Designing a minibinder against a Nonomuraea enzyme

The target is a Nonomuraea enzyme of the catechol 2,3-dioxygenase-like lactoylglutathione lyase family, or possibly one domain of it.

Target sequence: MTLHHVELWVESLEKALPGFTWLFGRLGYTPFQEWEHGRSWRCGQTYIVIEESPAALRVPYDRMRPGLNHLAFHADDVDAMVEEAGAHGWRLMFADRHPHAGGPAHYAAYLENEQGFEVELVGGVRA

The starting minibinder, 91 residues long: SLLQRNIELATSDRGRQFFYGIQLAIKDAMREVQFFIDDAEAERRRTGGGGARASAADIEEAKRELRRLQRLLDYVSAILREAQDRRHAAQ

This is the structural model for those sequences.
């Protein structure tokens, strides 16, 4: 069993879309839905929604509030994605401890965008 | 007007939750229609059309239904957005 879907609400769809479009496309997700306030991408049975929801409270997003802090994805080519990420609005976090910021046995990149979202790309085995 | 009344109702926490529930139902319906369209189009590409369960006309009808649901979503979204703007301006 896997997740059915995840919804991430953003303050501005226009500003968030370029970075998330690159991210999900590079991870092998394909476009799924599109409407005025949102987009989604699917991979197998799971899909992910990015939405500027009209129901959202008008408060600044802060991932340090209790709740969802970040999402982590399996990624086949973490190093290449890290090299590409800056061109698409994603900044490498914990650069001084990369690729082991999550521990010596954990090969991963932690990326942050201008909207304050964090994603983690988890690799298998280092080359 | 009915629109203005719905906006006024949506400014409370309870009213906002009610219209959010309607928005969720519309999005759920749109999801199912999109799954149908994607699956039907993939099947037609794979089979060349002749062996597919859904015709090109079935897909076009589904796309028309998706557009109708999108318009309904826009209406409910406008209620929620305006209510949230009013609520924010009052803070």
């Amino acid at each position: 069993m896997t997740l059915h879907h995840v919804e991430l609400w953003v303050e501005s769809l226009e500003k968030a879309l370029p970075g998330f479009t690159w991210l999900f496309g590079r991870l092998g997700y394909t476009p799924f839905q599109e409407w005025e306030h949102g987009r989604s991408w699917r991979c197998g049975q799971t899909y992910i929604v990015i939405e500027e929801s009209p129901a959202a409270l008008r408060v600044p997003y802060d991932r340090m509030r209790p709740g969802l802090n970040h999402l982590a994805f399996h990624a086949d080519d973490v190093d290449a994605m890290v090299e590409e990420a800056g061109a698409h609005g994603w900044r490498l976090m914990f650069a001084d401890r990369h690729p082991h910021a999550g521990g010596p046995a954990h090969y991963a990149a932690y990326l942050e965008n201008e909207q304050g979202f964090e994603v983690e790309l988890v690799g298998g085995v280092r080359a | 007007s009915l629109l203005q009344r719905n906006i006024e109702l949506a400014t409370s926490d309870r009213g906002r939750q009610f219209f959010y529930g309607i928005q969720l139902a519309i999005k759920d319906a749109m999801r199912e229609v999109q799954f149908f369209i994607d699956d039907a189009e993939a099947e037609r590409r794979r089979t060349g059309g002749g062996g597919a369960r859904a015709s090109a006309a079935d897909i076009e009808e589904a796309k028309r239904e998706l557009r109708r649901l999108q318009r309904l979503l826009d209406y409910v979204s406008a209620i929620l957005r305006e209510a949230q703007d009013r609520r924010h301006a009052a803070q």

The target site spans strands bearing aromatic residues (Phe32, Trp35, Tyr47) and charged ones (Glu7, Arg42, Glu51), along with loops that include Ser53 to Val59. Nothing here has been measured, and every structure and change in binding is a model's prediction. Each step mutates the working design, the best variant so far. At first that is the starting binder, which cannot be placed reliably on the target.

We begin in the binder's third helix at Leu73, whose contacts are unknown. Does predicted binding rise after Leu73Lys? No, it falls. The variant has no reliable placement either, so contacts cannot tell us why, and leucine stays.

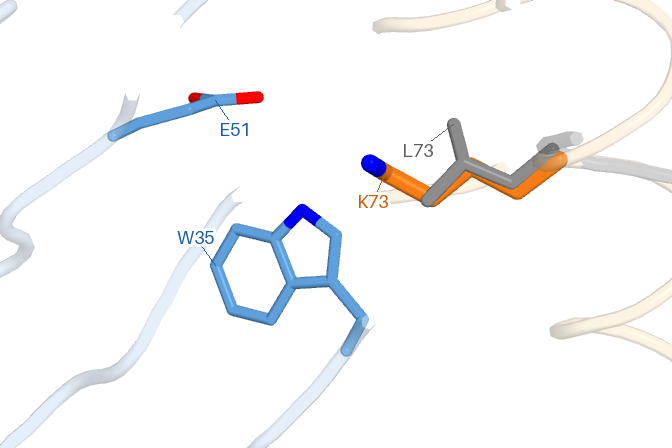
Leu73Lys near target Trp35 and Glu51, with the old side chain gray, the new one orange and target residues blue. Dashes in these pictures mark polar contacts in a single prediction; the text follows the consensus of the predictions, so the two can differ.

Binder Gln34, in the second helix, has no known partners. How does the Gln34Val variant compare with the working design? It is predicted to bind more weakly. Its position on the target remains uncertain, and we keep glutamine.

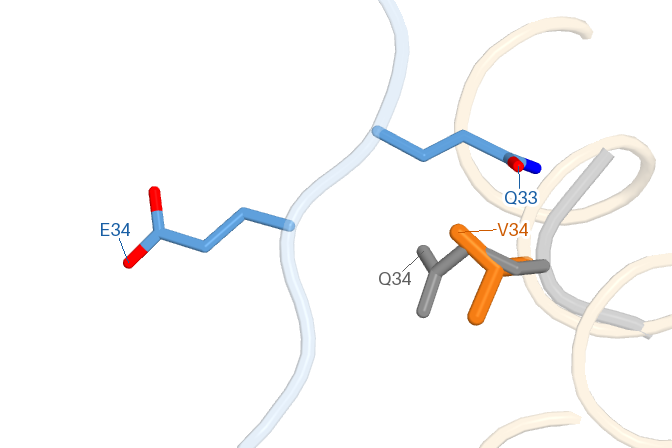
Gln34Val near target Gln33 and Glu34, with the old binder laid onto the new pose.

Can you tell whether Tyr20Trp, enlarging a second-helix ring with no assigned contacts, improves or worsens binding? The prediction is that it worsens it. Without a dependable complex the cause stays open, and tyrosine remains.

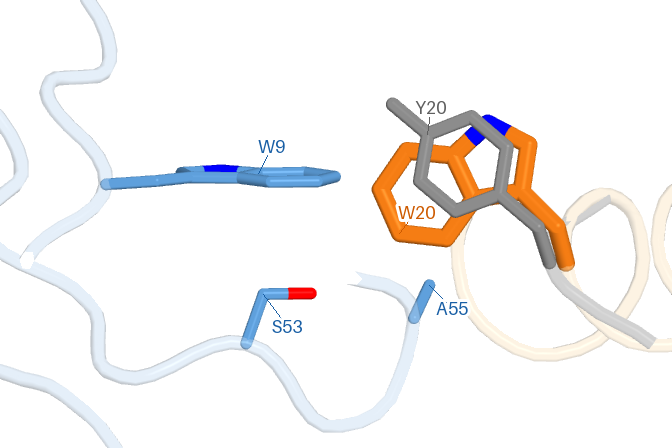
Tyr20Trp with target Trp9, Ser53 and Ala55.

Arg31Trp and Arg81Asp replace binder arginines in the second and third helices, neither with established partners. Does this variant lose affinity? Yes, predicted affinity is lost. No trustworthy pose emerges, and the pair is dropped without our knowing which mutation is responsible.

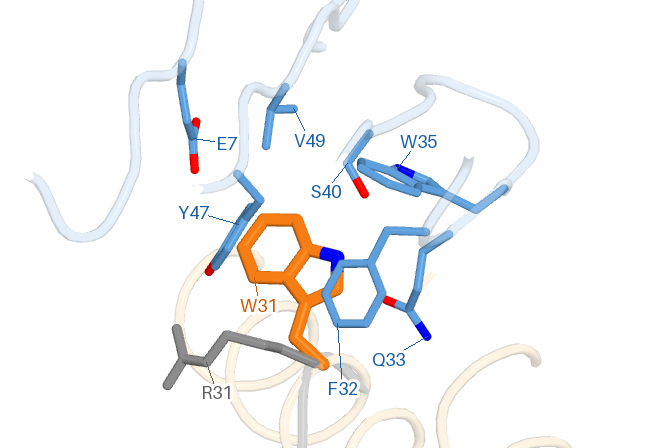
Arg31Trp among target Phe32, Gln33, Trp35 and Tyr47.

Do Tyr20Arg and Phe35Pro, replacing second-helix aromatics whose contacts are undefined, improve binding? No, they make computed binding worse and are set aside. Proline tends to disrupt helices, which may contribute, but the pose is unresolved.

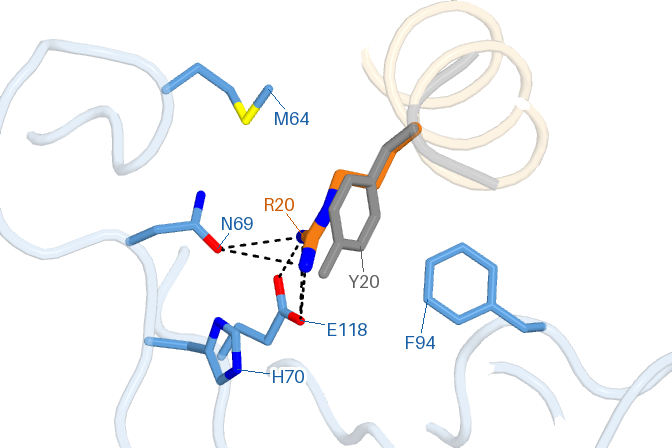
Tyr20Arg near target Met64, Asn69 and His70, with the old binder laid onto the new pose.

Asp38Glu lengthens a second-helix acid with no identified partner. Does predicted binding rise? No, it falls, so aspartate stays. The charge is unchanged, and the uncertain placement offers no explanation.

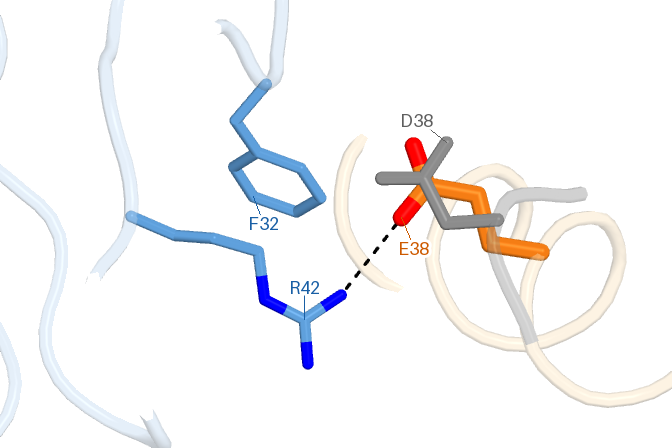
Asp38Glu beside target Phe32 and Arg42.

Gln23Tyr puts a ring in place of a second-helix amide whose contacts are unknown. How does this variant compare? It is predicted to bind far more tightly and becomes the working design. The binder now has a defined pose, with Tyr23 hydrogen-bonding to target Trp35 and Glu51 and resting against Glu51 and Pro54. A ring with a polar edge plausibly anchors the helix between strand and loop.

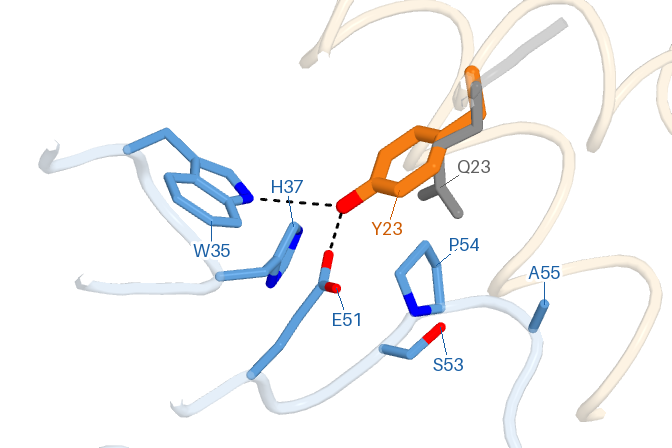
Gln23Tyr among target Trp35, Glu51 and Pro54.

Binder Arg31 lies against target His4, Phe32 and Tyr47, and hydrogen-bonds to that tyrosine. Does Arg31Ala improve or worsen binding? It improves predicted binding and is carried forward. Alanine still touches Phe32 and Tyr47, and binder Phe35 gains target Gln45, although binder Gln84 loses its hold on target Ala55 and Ala56. A small side chain probably lets the helix settle against the aromatic patch.

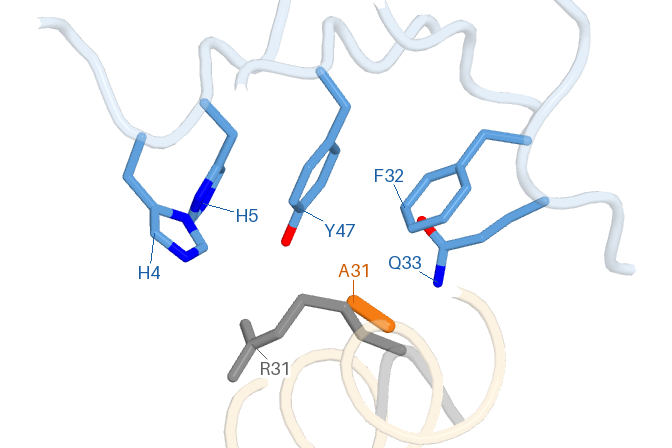
Arg31Ala with target His4, Phe32 and Tyr47.

Binder Ala31 touches target Phe32 and Tyr47, while His88, in the third helix, grazes target Arg58. Does a variant with Ala31Leu and His88Trp lose affinity? Yes, the predicted loss is large, and both are dropped. Leucine keeps alanine's partners and tryptophan leans on Arg58, but binder Phe35 parts from target Gln45 and Tyr47, and binder Asp39 loses its salt bridge to target Arg42. Leucine may wedge that stretch of helix away, though its effect is not isolated.

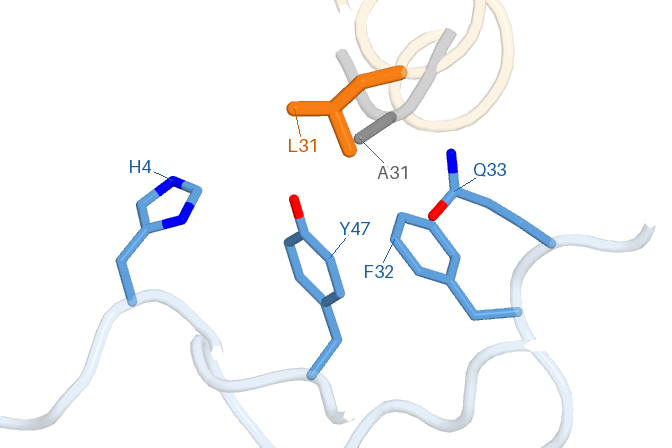
Ala31Leu beside target Phe32 and Tyr47.

Binder Lys27, in the second helix, forms salt bridges with target Glu7 and Glu51 and lies along Trp35. Does Lys27Asn improve binding? No, modelled binding worsens, so lysine stays. Asparagine keeps the tryptophan contact but neither bridge, suggesting that these acids need a long, positive partner.

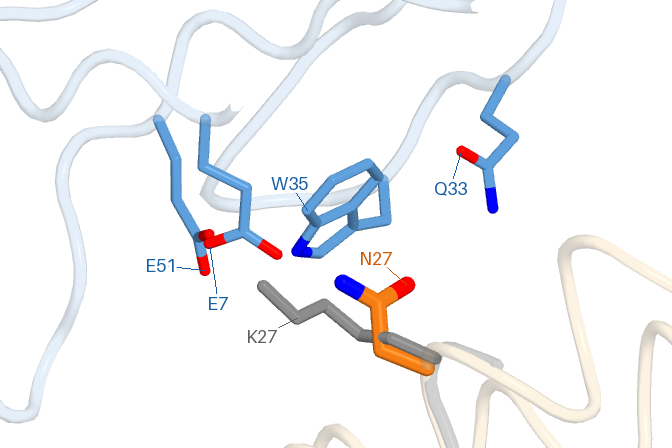
Lys27Asn with target Glu7, Trp35 and Glu51.

In the third helix, binder Leu80 rests on target Pro54. Does predicted binding rise after Leu80Ile? No, it stays about flat, and leucine is retained. Isoleucine reaches target Ala55 as well as Pro54, and binder Ser77 meets Pro54, but apparently either hydrophobic shape serves.

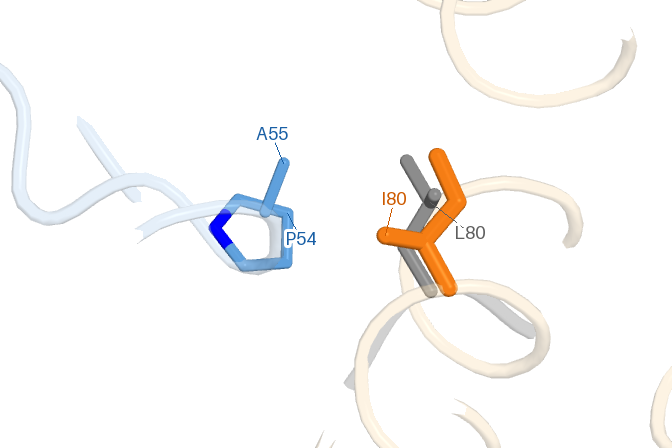
Leu80Ile beside target Pro54 and Ala55.

Binder Met30, in the second helix, only brushes target Gln33. How does the Met30Glu variant compare with the working design? It is expected to bind more weakly and is dropped. Glutamate skims target Gln33, Glu34 and Trp35, while binder Gln34 loses contact with Gln33. Placing an acid near the target's Glu34 may be the cost.

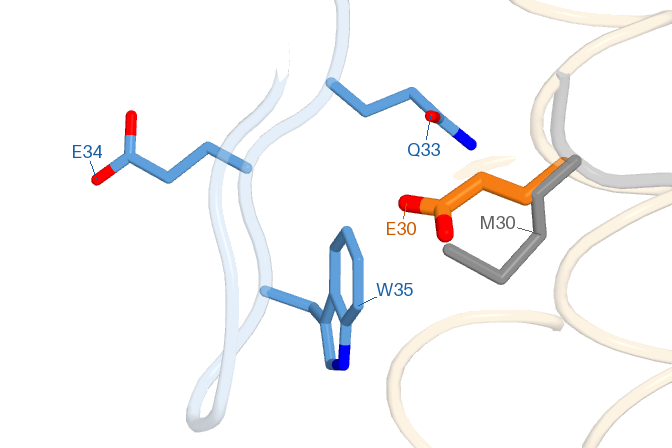
Met30Glu near target Gln33, Glu34 and Trp35.

Binder Asp39 pairs with target Arg42, and binder Leu73 sits against target Trp35. Can you tell whether Asp39Gln with Leu73Tyr improves or worsens binding? The pair worsens predicted binding and is not kept. Tyr73 retains the contact and hydrogen-bonds to target Trp35 and Glu51, but Gln39 has no steady partner. Among other rearrangements, binder Tyr23 trades its hydrogen bond to Trp35 for one to target Ser53. The lost salt bridge or competition around Trp35 could be responsible.

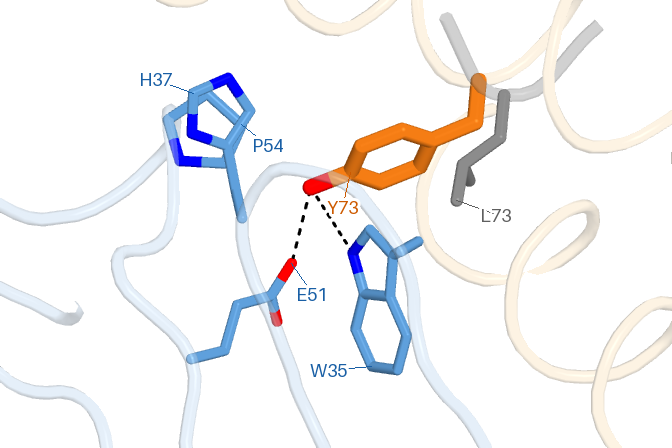
Leu73Tyr with target Trp35, His37, Glu51 and Pro54.

Binder Tyr23 hydrogen-bonds to target Trp35 and Glu51 and lies against Pro54. Does the Tyr23His variant lose affinity? No, predicted affinity is roughly preserved, though tyrosine stays in the working design. Histidine keeps the proline contact without either hydrogen bond, which suggests that a ring against Pro54 matters more than those bonds.

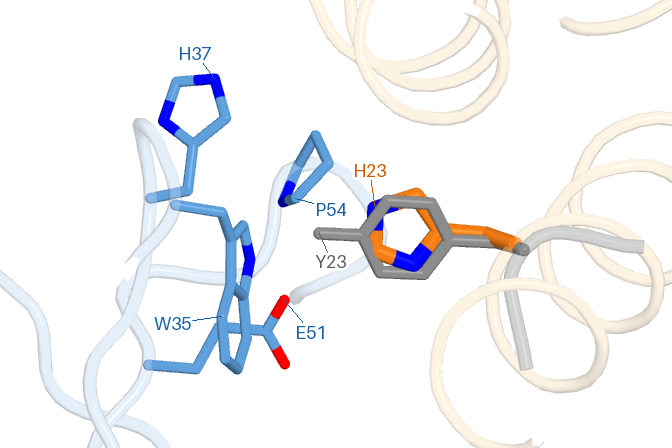
Tyr23His among target Trp35, Glu51 and Pro54.

Binder Lys27 bridges target Glu7 and Glu51 beside Trp35, while Asp74, in the third helix, sits near target Glu36. Do Lys27Arg and Asp74Ser improve binding? Yes, predicted binding improves, and both are carried forward. Arginine keeps lysine's partners, and serine lightly touches Glu36. Relief of repulsion between the acids is a plausible reason, as is arginine's broader charged group, but we cannot divide the credit.

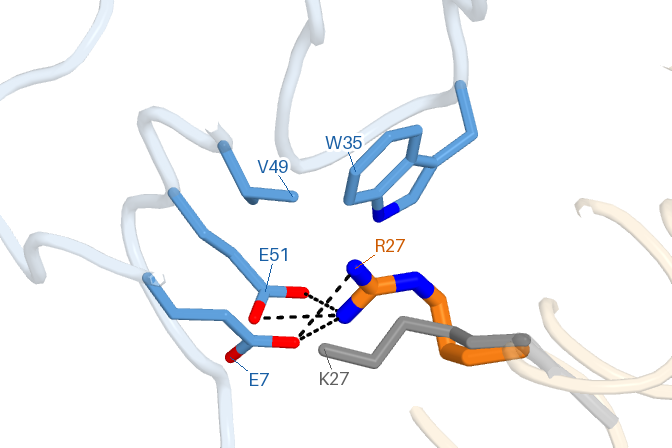
Lys27Arg with target Glu7, Trp35 and Glu51.

Binder Met30 now grazes target Gln33 and Trp35. Does computed binding rise after Met30Trp? No, it stays about level, and methionine remains. Tryptophan makes fuller contact with both, but binder Gln34 loses Gln33, so gain and loss may cancel.

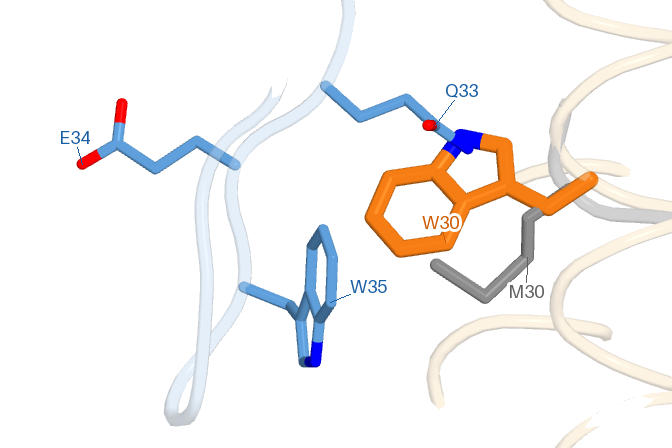
Met30Trp beside target Gln33, Glu34 and Trp35.

Binder Arg16, in the second helix, just reaches target Ala55 and Leu57, and binder His88 rests on target Arg58. How does a variant with Arg16Phe and His88Gln compare? It is predicted to bind more tightly and becomes the working design. Phenylalanine settles on Ala55, while glutamine touches Leu57 and hydrogen-bonds to the Arg58 backbone. Binder Gln70, Ser74 and Arg81 also gain hydrogen bonds, while binder Leu80 and Gln84 give up some loop contact. A better fit along the loop seems likely, through either mutation or both.

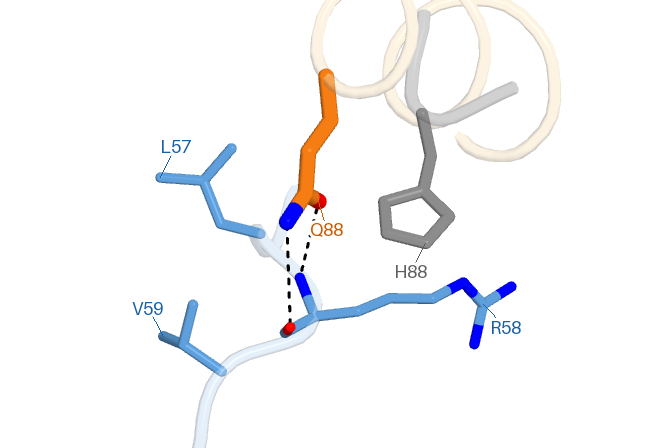
His88Gln with target Leu57, Arg58 and Val59.

Binder Ser74 now hydrogen-bonds to target Glu36. Does Ser74Arg improve or worsen binding? Neither, as the prediction looks neutral, and serine stays. Arginine only brushes Glu36, so the opposite charge apparently adds little where no salt bridge forms.

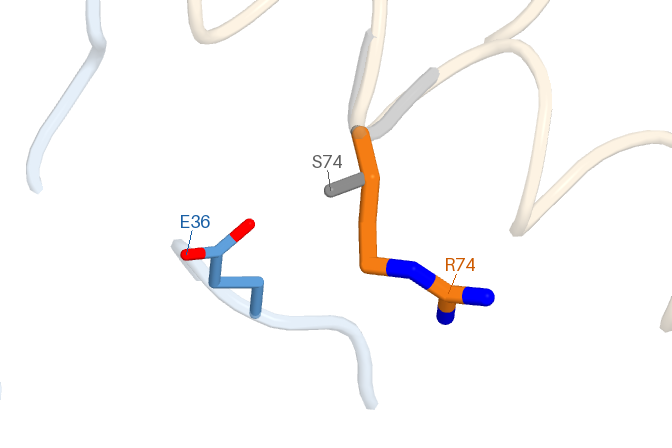
Ser74Arg beside target Glu36.

Binder Ala31 touches target Tyr47, and binder Phe35 nestles among target Phe32, Arg42, Gln45 and Tyr47. Does a variant with Ala31Ile and Phe35Ala lose affinity? Yes, predicted affinity drops sharply, and neither is kept. Ala35 has no steady contact, Ile31 meets target Gln33 and Trp35 instead of Tyr47, and binder Tyr23 and Ser77 pick up target His37. The binder appears to shift, perhaps through the missing ring, the added bulk or both.

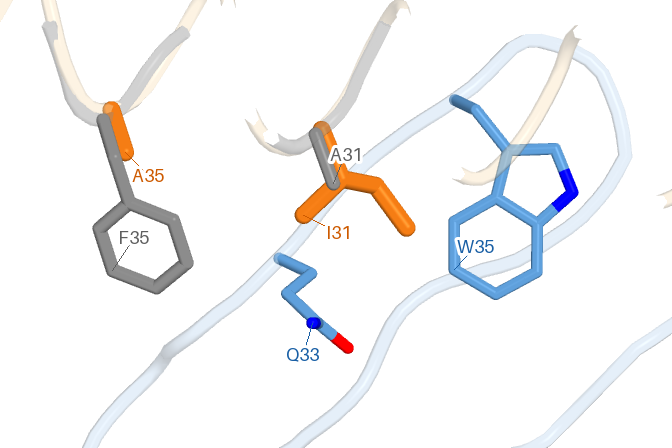
Phe35Ala and Ala31Ile with target Gln33 and Trp35, the old binder laid onto the new pose.

The best design overall carries Arg16Phe, Gln23Tyr, Lys27Arg, Arg31Ala, Asp74Ser and His88Gln. It has a confidently modelled interface and is predicted to bind far better than the start.

Final sequence: SLLQRNIELATSDRGFQFFYGIYLAIRDAMAEVQFFIDDAEAERRRTGGGGARASAADIEEAKRELRRLQRLLSYVSAILREAQDRRQAAQ

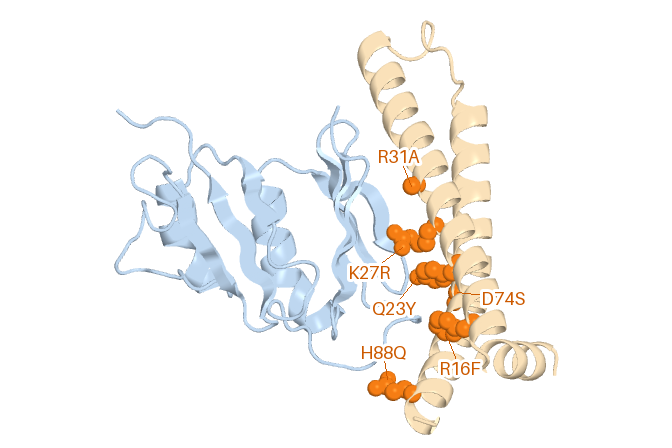
The whole final complex, with the target pale blue, the binder pale orange and side chains that differ from the start as orange spheres.

So what does this target want from a binder? On the binder's second helix, the predictions favor a ring at 23, tyrosine or histidine, against target Pro54, and a long positive side chain at 27 for target Glu7 and Glu51. They favor a small residue at 31 and, judging from paired mutations, phenylalanine at 35 against target Phe32 and Tyr47. Binder aspartates at 38 and 39 meet target Arg42, while binder aromatics at 16 and 20 cover target Ala55.

On the third helix, the favored design has leucine at 73 against target Trp35, a hydrophobic residue at 80 against target Pro54, and no acid at 74 beside target Glu36. Binder Arg81, Gln84 and Gln88 hydrogen-bond to the target loop's backbone, and binder Asp85 pairs with target Arg58. The predictions argue against losing the binder's charge at 27 or adding an acid at 30 and, less certainly because those mutations come in pairs, against bulk at 31, removing the ring at 35 or neutralizing 39.